The starting design was an antibody Fv set against a bacterial DUF2203 domain-containing protein.

Target: MLFEKYFTPAEAVKTLLLVKQIVRDILNSASELRLLKIGEQKDILDNPVIADHLQKINDYVEEIKELGCFYKDWNFEIGLVDFPSIINEEEVMLCWKSDETEIKYYHYYKDGFAGRKPIPEKYFVEEIVA

Starting design: VH: QVQLQQPGTDLVKPGASVKLSCKASGYTFKLFAMHWVKQRPGQGLEWIGNINPYDGDTNQNEKFKNKATLTVDKSSSTAYMHLSSLTSEDSAVYYCAIINIIVDYWGQGTTLTVSS VL: DIVMTQSQKFMSTSVGDRVSVTCKASQNIKNVLAWYQQKPGQSPKALIYSASNRYSGVPDRFTGSGSGTDFTLTISDVQSEDLTEYFCEQRYDTSLTFGGGTKLEIK

Here is the predicted structure of the unmutated complex.
């Protein structure tokens, strides 16, 4: 087991409600930084507005990590989050991109986002303990 | 002003290892992922991977999984790439870069020559 | 990996002309594509992100367009300094990939 927490697809769907909010906040702060044209700034270190947005991004990424998830879009364009999971007795990552309404895909760790496969529907059902 | 300072050249023998450096200045180092890119002579660009200086989180091209190891030293604002078991196929220019929609900036590259 | 194909390795043009460099992705990458310029002996310089947005300081003559799998960098009113090499790059996957490059040459 490579991670401290593993999600079922059903658990990931529940957690996604909060993850969506956090990712939206990350992308909004990145958009603010883009509007400030920091690539042209000579005094980035002395600008408290820039420092505030950069700190917010780091804090939000840490919140994702505290939920047991991993933020993976370091381009800050559309947001990508992986949820450690087990499908067919193999360790995988459930994969959500912020333009997707729900979690539908997983990939093996080594295959990355491009190697995504649909999650079989049977894995979204939580068992009821009798 | 953003700067990424890389040594200009490095010459190493086959089978050895090398640790390439990228010293960052002019921005908050911990907040932008550092990317590494390989370019062999007369060829295109090949992404090796990235590392987030804040917590060391990485994404890496599977092709380089057993070749390259990415690390950072936050106290010196320096990113490192360790290349192992060098062969002539590793002779290339290696760039460090900040790549994102906010800022896109590249170092001048280190020319690595692996020669017997 | 997502393969990025620039089918023309060389293109001839003249100063003052309009030229278009094309790039094709092996799968839908939406608009998550960047364009780079690279002069001999220099590091790449980013021109375009998100298919159509210029980075700060990039001249207006550089225009990006397209989405999905087909992308175009258009240079209007070509200048002599523009006669160099251009690469596309997808940022849709966590593993970034570059096109093979297109070199613009004087006619």
């Amino acid at each position: 087991m490579l991670f401290e927490k593993y999600f079922t697809p059903a658990e990931a769907v529940k957690t996604l409600l909060l993850v969506k909010q956090i990712v939206r906040d990350i992308l909004n702060s990145a958009s603010e930084l883009r509007l400030l044209k920091i690539g042209e700034q000579k005094d980035i270190l002395d600008n408290p507005v820039i420092a505030d947005h950069l700190q917010k991004i780091n804090d939000y990424v840490e919140e994702i990590k505290e939920l047991g998830c991993f933020y993976k879009d370091w381009n800050f364009e559309i947001g990508l989050v992986d949820f450690p999971s087990i499908i067919n007795e193999e360790e995988v990552m459930l994969c959500w991109k912020s333009d997707e309404t729900e979690i539908k895909y997983y990939h093996y760790y080594k295959d990355g986002f491009a190697g995504r496969k649909p999650i079989p529907e049977k894995y979204f059902v939580e068992e009821i303990v009798a | 002003q953003v700067q990424l300072q890389q040594p200009g050249t490095d010459l190493v023998k086959p089978g050895a290892s090398v640790k390439l450096s990228c010293k960052a200045s002019g921005y908050t180092f911990k907040l932008f992922a550092m990317h590494w890119v390989k370019q062999r002579p007369g060829q295109g660009l090949e992404w090796i991977g990235n590392i987030n200086p804040y917590d060391g989180d990485t994404n890496q091209n599977e092709k380089f999984k057993n070749k390259a190891t990415l690390t950072v030293d936050k106290s010196s604002s320096t990113a490192y790439m360790h290349l192992s078991s060098l062969t002539s196929e590793d002779s290339a220019v290696y760039y460090c870069a900040i790549i994102n929609i906010i800022v896109d900036y590249w170092g001048q590259g280190t020319t690595l020559t692996v020669s017997s | 990996d997502i393969v990025m194909t620039q089918s023309q390795k060389f293109m001839s043009t003249s100063v003052g002309d309009r030229v278009s460099v094309t790039c094709k992705a092996s799968q839908n990458i939406k608009n998550v594509l960047a364009w780079y310029q690279q002069k001999p002996g220099q590091s790449p310089k980013a021109l375009i992100y998100s298919a159509s947005n210029r980075y700060s300081g990039v001249p207006d003559r550089f225009t990006g367009s397209g989405s999905g799998t087909d992308f175009t960098l258009t240079i209007s009113d070509v200048q002599s300094e523009d006669l160099t090499e251009y690469f596309c790059e997808q940022r849709y996957d966590t593993s970034l990939t570059f096109g093979g490059g297109t070199k613009l040459e004087i006619k």

Numbering runs sequentially along each chain, and binder residues carry a VH or VL prefix. CDR-H3 lay against target A30, L33 and I38 and the loop from N75 to E77. CDR-H1 met target L54 and N58, CDR-H2 reached K65, K72 and W74, and VL touched R34, E40 and E77. All structures and effects on binding are a model's predictions, presumably reasonable guesses, and none was measured.

The first variant, VH Y27M with VL V32K, ranked lower than the start. The methionine settled against target L45, and the CDR-L1 lysine formed a salt bridge with target E77. However, VH I101 lost its backbone-to-backbone hydrogen bond with target N75 and its contact with F76, which may have outweighed those gains.

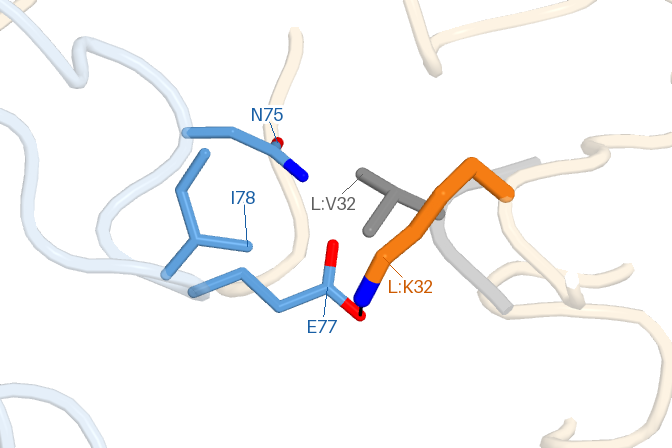
VL V32K near target N75, E77 and I78, with the old side chain gray, the new one orange and target residues blue. Throughout, dashed lines are the polar contacts of just the one model drawn; the text counts only contacts that most of the models share.

VH V103L, in CDR-H3, ranked higher and became the current lead. Like valine, leucine lay against target I38. Elsewhere, VH K30 gained a hydrogen bond to target N58, VH F32 reached F76 and VH Y54 reached V61, while CDR-H2 lost polar links to K65 and K72. The longer side chain may have reseated the Fv favorably.

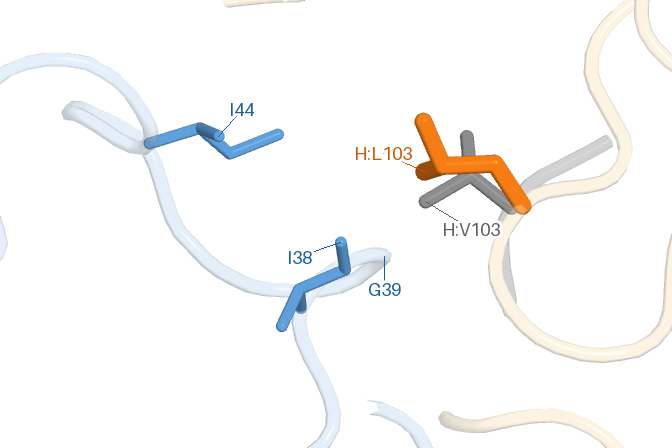
VH V103L beside target I38, G39 and I44.

VH D57I was predicted to destabilize the complex. This CDR-H2 aspartate had made a salt bridge with target K72 and a hydrogen bond to Y109. Isoleucine can make neither and only grazed them, suggesting that the site wanted a polar, preferably acidic partner.

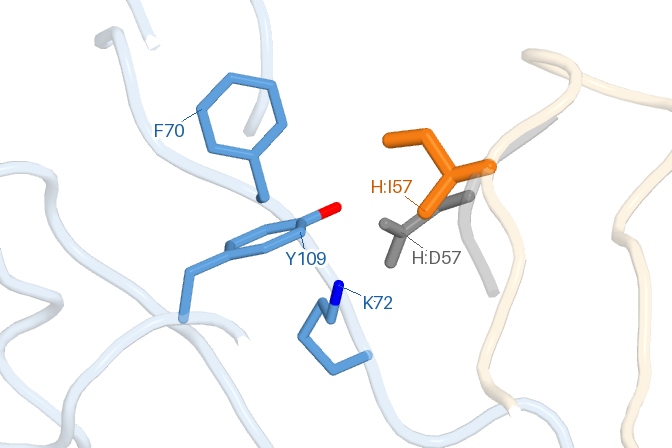
VH D57I with target F70, K72 and Y109.

Together, VH N52Q and VH I101T were predicted to be helpful, and both were carried forward. Glutamine kept the contact with target W74. Threonine gave up isoleucine's contacts along target N75 to E77 but hydrogen-bonded to R34 and E77, a plausible use of a hydroxyl between charged residues. VH N100 also gained a bond to the target W74 backbone. Neither edit could be credited alone.

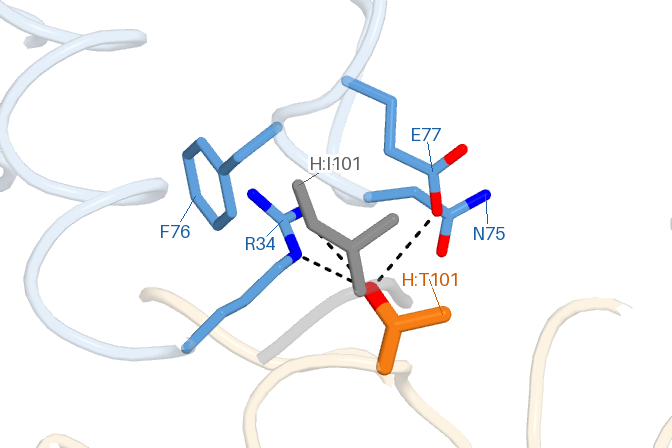
VH I101T among target R34, N75, F76 and E77.

VL V32K with VL S56G ranked higher, giving a new current lead. The valine no longer had a steady partner, whereas lysine bridged to target E77, which lost its bond to VH T101. In CDR-L2, glycine traded serine's contacts with target K37 for a backbone hydrogen bond with I38, and VL R54 bonded to K37 through its backbone. The lysine had also appeared in the lower-ranked first variant, so its value probably depended on context, or the accompanying edits made the difference.

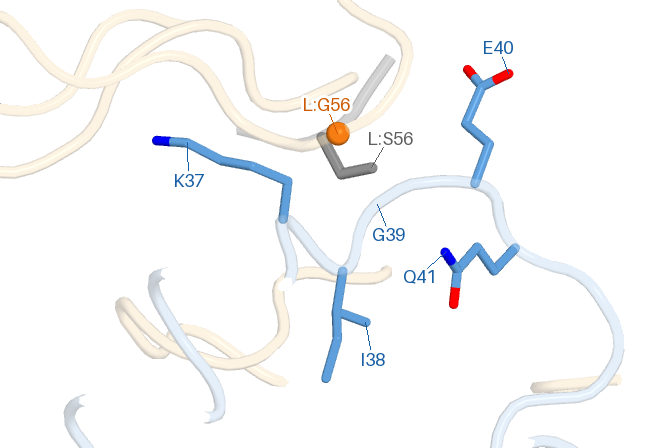
VL S56G along the target stretch from K37 to Q41.

The CDR-H3 pair VH I102Y and VH L103Y ranked far below the current lead. VH I102 had nestled among target A30, L33, R34 and F76, and VH L103 now rested on I44. The tyrosines kept these partners and added others, including target I38 and G39, but the VH N100 and VL G56 hydrogen bonds disappeared. The rings may have been too bulky to fit without disturbing their neighbors.

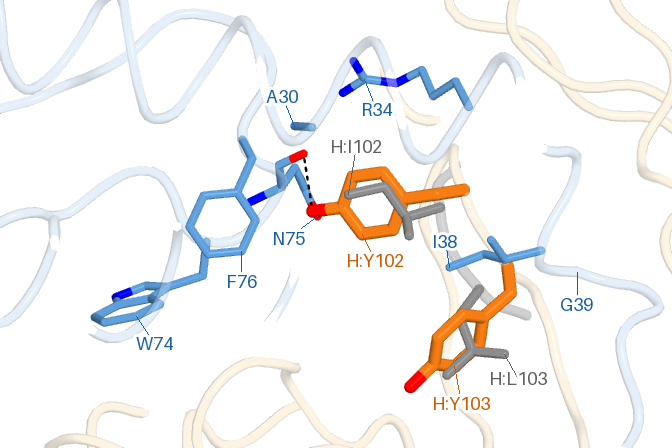
VH I102Y and L103Y with target A30, R34, I38, G39 and W74 to F76.

Combining VH G26I with VL Y49Q was predicted to be harmful. The glycine had only brushed target I44 and L45, and the framework tyrosine R34 and K37. Neither replacement found a steady partner. VH V2 left target I44, and the VH N100 and VL G56 bonds were lost, so the cost may have been indirect.

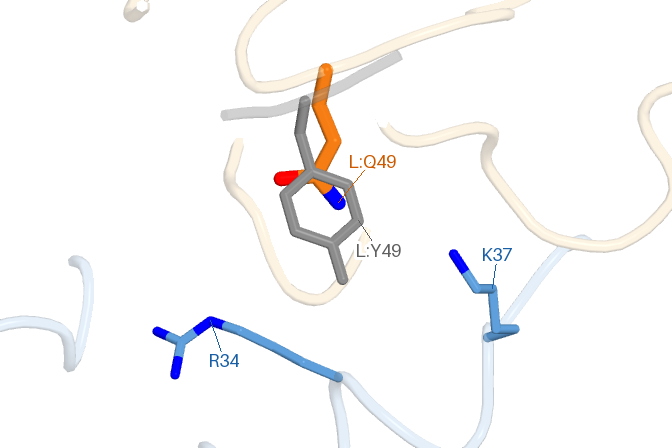
VL Y49Q near target R34 and K37.

VH Q52V was predicted to be harmless, and the current lead stayed. Valine lay against target W74 as glutamine had, suggesting that the amide was dispensable. The VL G56 backbone bond vanished here with no evident penalty, so its loss alone was unlikely to explain other results.

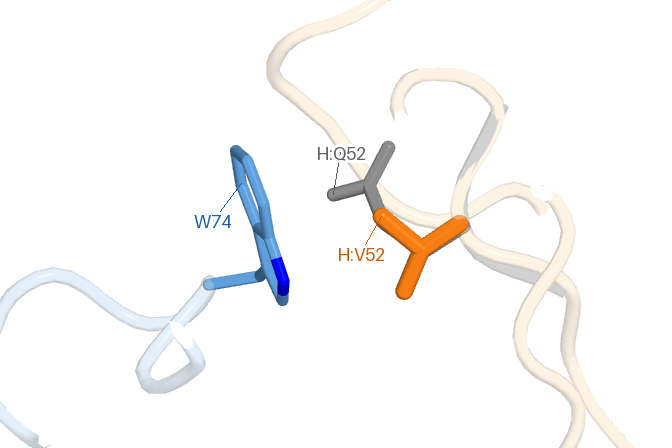
VH Q52V beside target W74.

In CDR-H1, VH L31Y with VH F32Y was predicted to destabilize the complex greatly. The leucine had fitted among target L54, I57, N58 and F76. Its replacement turned toward target V61 and W74 and hydrogen-bonded to E62 and the N58 backbone, while VH Y32 moved from L54 to F76. The new polar bonds apparently did not repay leaving the hydrophobic patch at L54 and I57.

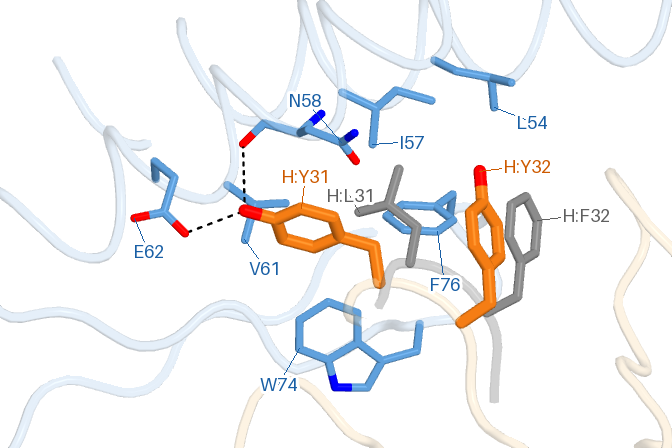
VH L31Y and F32Y with target L54, I57, N58, V61, E62, W74 and F76.

VH F32Y with VL Y49F ranked lower. VH Y32 again exchanged target L54 for F76, and VL F49 pressed against R34, which the tyrosine had only skimmed. The repeated shift suggested that an added hydroxyl sat poorly by L54, although F32Y was never tried alone.

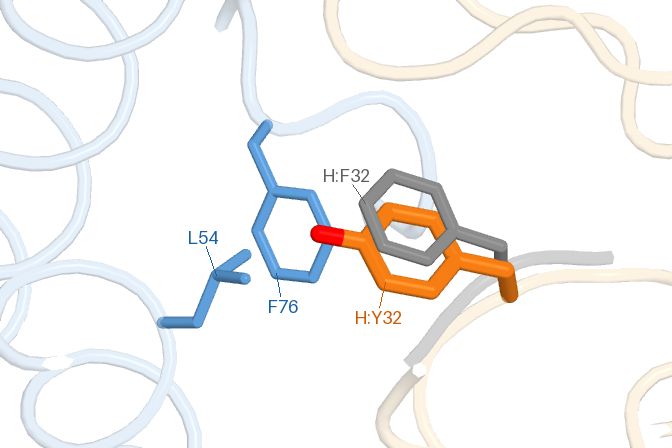
VH F32Y with target L54 and F76.

For VH Y54L with VL R54K, the prediction was a less stable complex. The CDR-H2 tyrosine had spanned target V61, E62, K65 and W74 and hydrogen-bonded to E62, whereas leucine retained only V61. The VL lysine preserved the backbone bond to target K37, making the missing ring and hydroxyl the likelier cause.

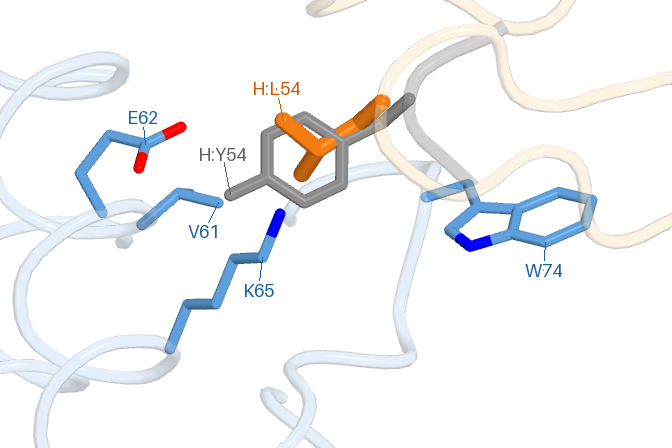
VH Y54L facing target V61, E62, K65 and W74.

VH T101Q with VH I102R was predicted to be very harmful. Glutamine lost threonine's bond to target R34 and scarcely reached E77. Arginine bonded to the target backbone at A30, G39 and N75 but gave up L33, R34 and F76. A positive charge probably suited this largely hydrophobic pocket poorly, especially near R34.

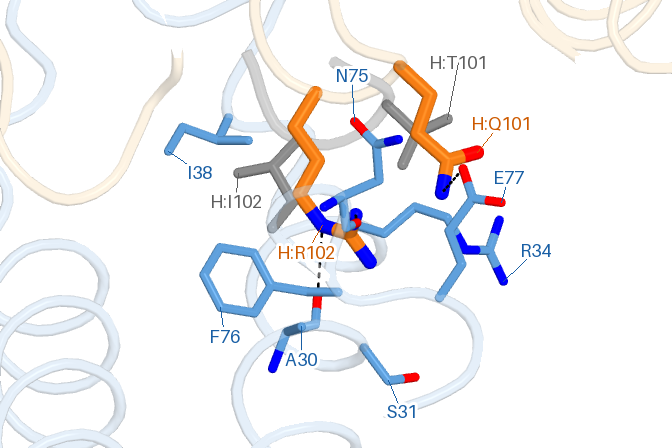
VH I102R and T101Q with target A30, S31, R34, I38 and N75 to E77.

The variant carrying VH F32K and VL G56F ranked much lower. It could not be placed reliably on the target, so its contacts were unknown. A charge beside target L54, or a ring where glycine had approached I38, could each have been responsible.

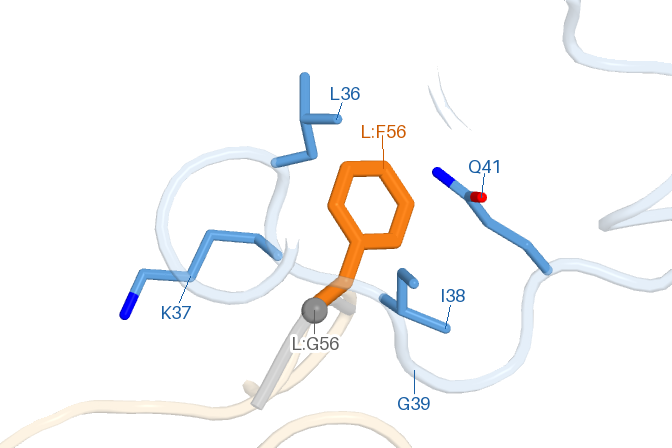
VL G56F laid onto the earlier design's pose, near target L36 to G39 and Q41.

VH I102V with VL G56Y was predicted to be harmful. The shorter valine kept target L33 and R34 and touched I38, but lost A30 and F76, perhaps underfilling the pocket. The tyrosine leaned on target K37 and Q41 in place of glycine's backbone bond, and VL R54 let go of K37.

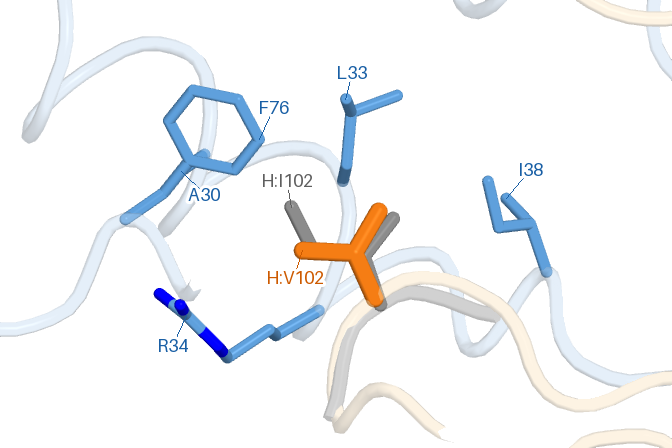
VH I102V among target A30, L33, R34, I38 and F76.

VH Y54R and VL G56P together ranked far lower. Arginine kept target V61, formed a salt bridge with E62 and bonded to N58, but left K65 and W74. VH K30 lost its own links to those same E62 and N58, so the arginine may merely have displaced it. Proline, which has no backbone NH to donate, touched target K37, G39 and E40 without the bond to I38.

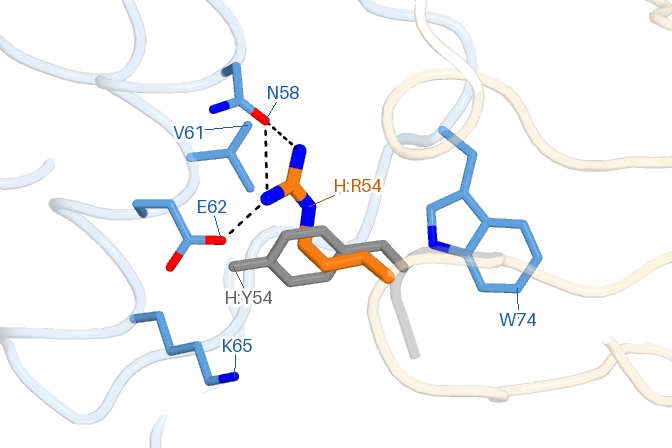
VH Y54R with target N58, V61, E62, K65 and W74.

VH D55F with VH I99L left the ranking about unchanged, and neither was kept. Phenylalanine exchanged a salt bridge with target K72 for contact with F70 and W74, possibly an even trade between charge pairing and aromatic packing. Either side chain at VH 99 only brushed target N75.

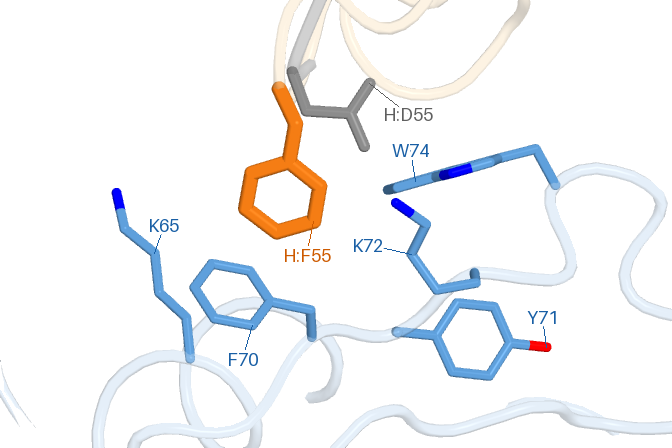
VH D55F with target K65, F70, Y71, K72 and W74.

VH T28V with VH F32M was predicted to be harmless but brought no gain. Valine moved into contact with target L54 while methionine drew back from it, so one nonpolar group may have covered for the other.

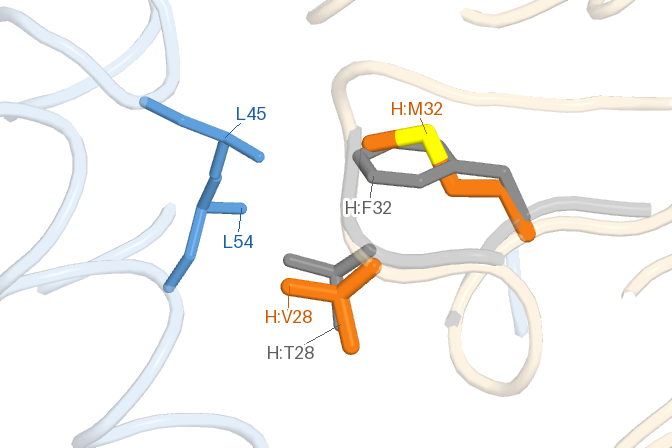
VH T28V and F32M near target L45 and L54.

The best design overall carried VH N52Q, I101T and V103L with VL V32K and S56G. It ranked far higher than the start, and its interface was predicted with confidence.

Final design: VH: QVQLQQPGTDLVKPGASVKLSCKASGYTFKLFAMHWVKQRPGQGLEWIGNIQPYDGDTNQNEKFKNKATLTVDKSSSTAYMHLSSLTSEDSAVYYCAIINTILDYWGQGTTLTVSS VL: DIVMTQSQKFMSTSVGDRVSVTCKASQNIKNKLAWYQQKPGQSPKALIYSASNRYGGVPDRFTGSGSGTDFTLTISDVQSEDLTEYFCEQRYDTSLTFGGGTKLEIK

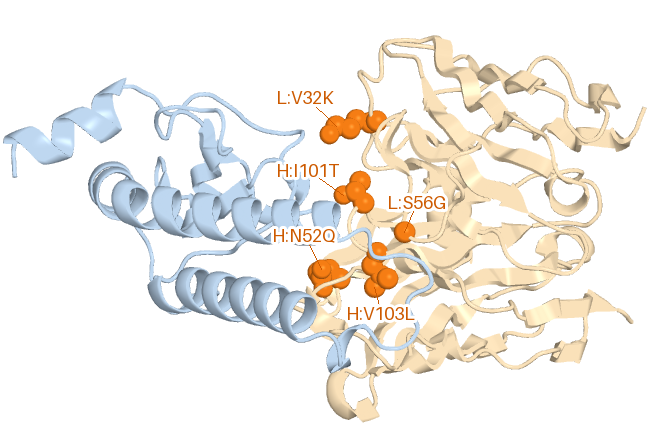
The final complex, with the target pale blue, the binder pale orange and side chains that differ from the start as orange spheres.

The predictions favored medium-sized hydrophobic side chains on the target's nonpolar patches: VH I102 among A30, L33, R34 and F76, VH L103 at I44, and VH L31 with VH F32 around L54 and I57. They also favored VH Y54 lying across target V61 to W74, with its hydroxyl available to E62. Around these, the preferred designs matched charges and hydrogen bonds, with VH D57 at target K72, VH K30 at N58 and E62, VH T101 at R34 and VL K32 at E77. Glycine was favored at VL 56, close to the target backbone at I38, while VH 52 and probably VH 55 allowed more freedom.

The predictions argued against replacing the VH 57 aspartate with a hydrophobic residue. With less certainty, since these edits came in pairs, they disfavored tyrosine at VH 31, 32, 102 or 103, positive charge at VH 32 or 102, shortening VH 102, losing the VH 54 ring, and rings or proline at VL 56. Added contacts often came with a lower rank when they displaced an existing fit.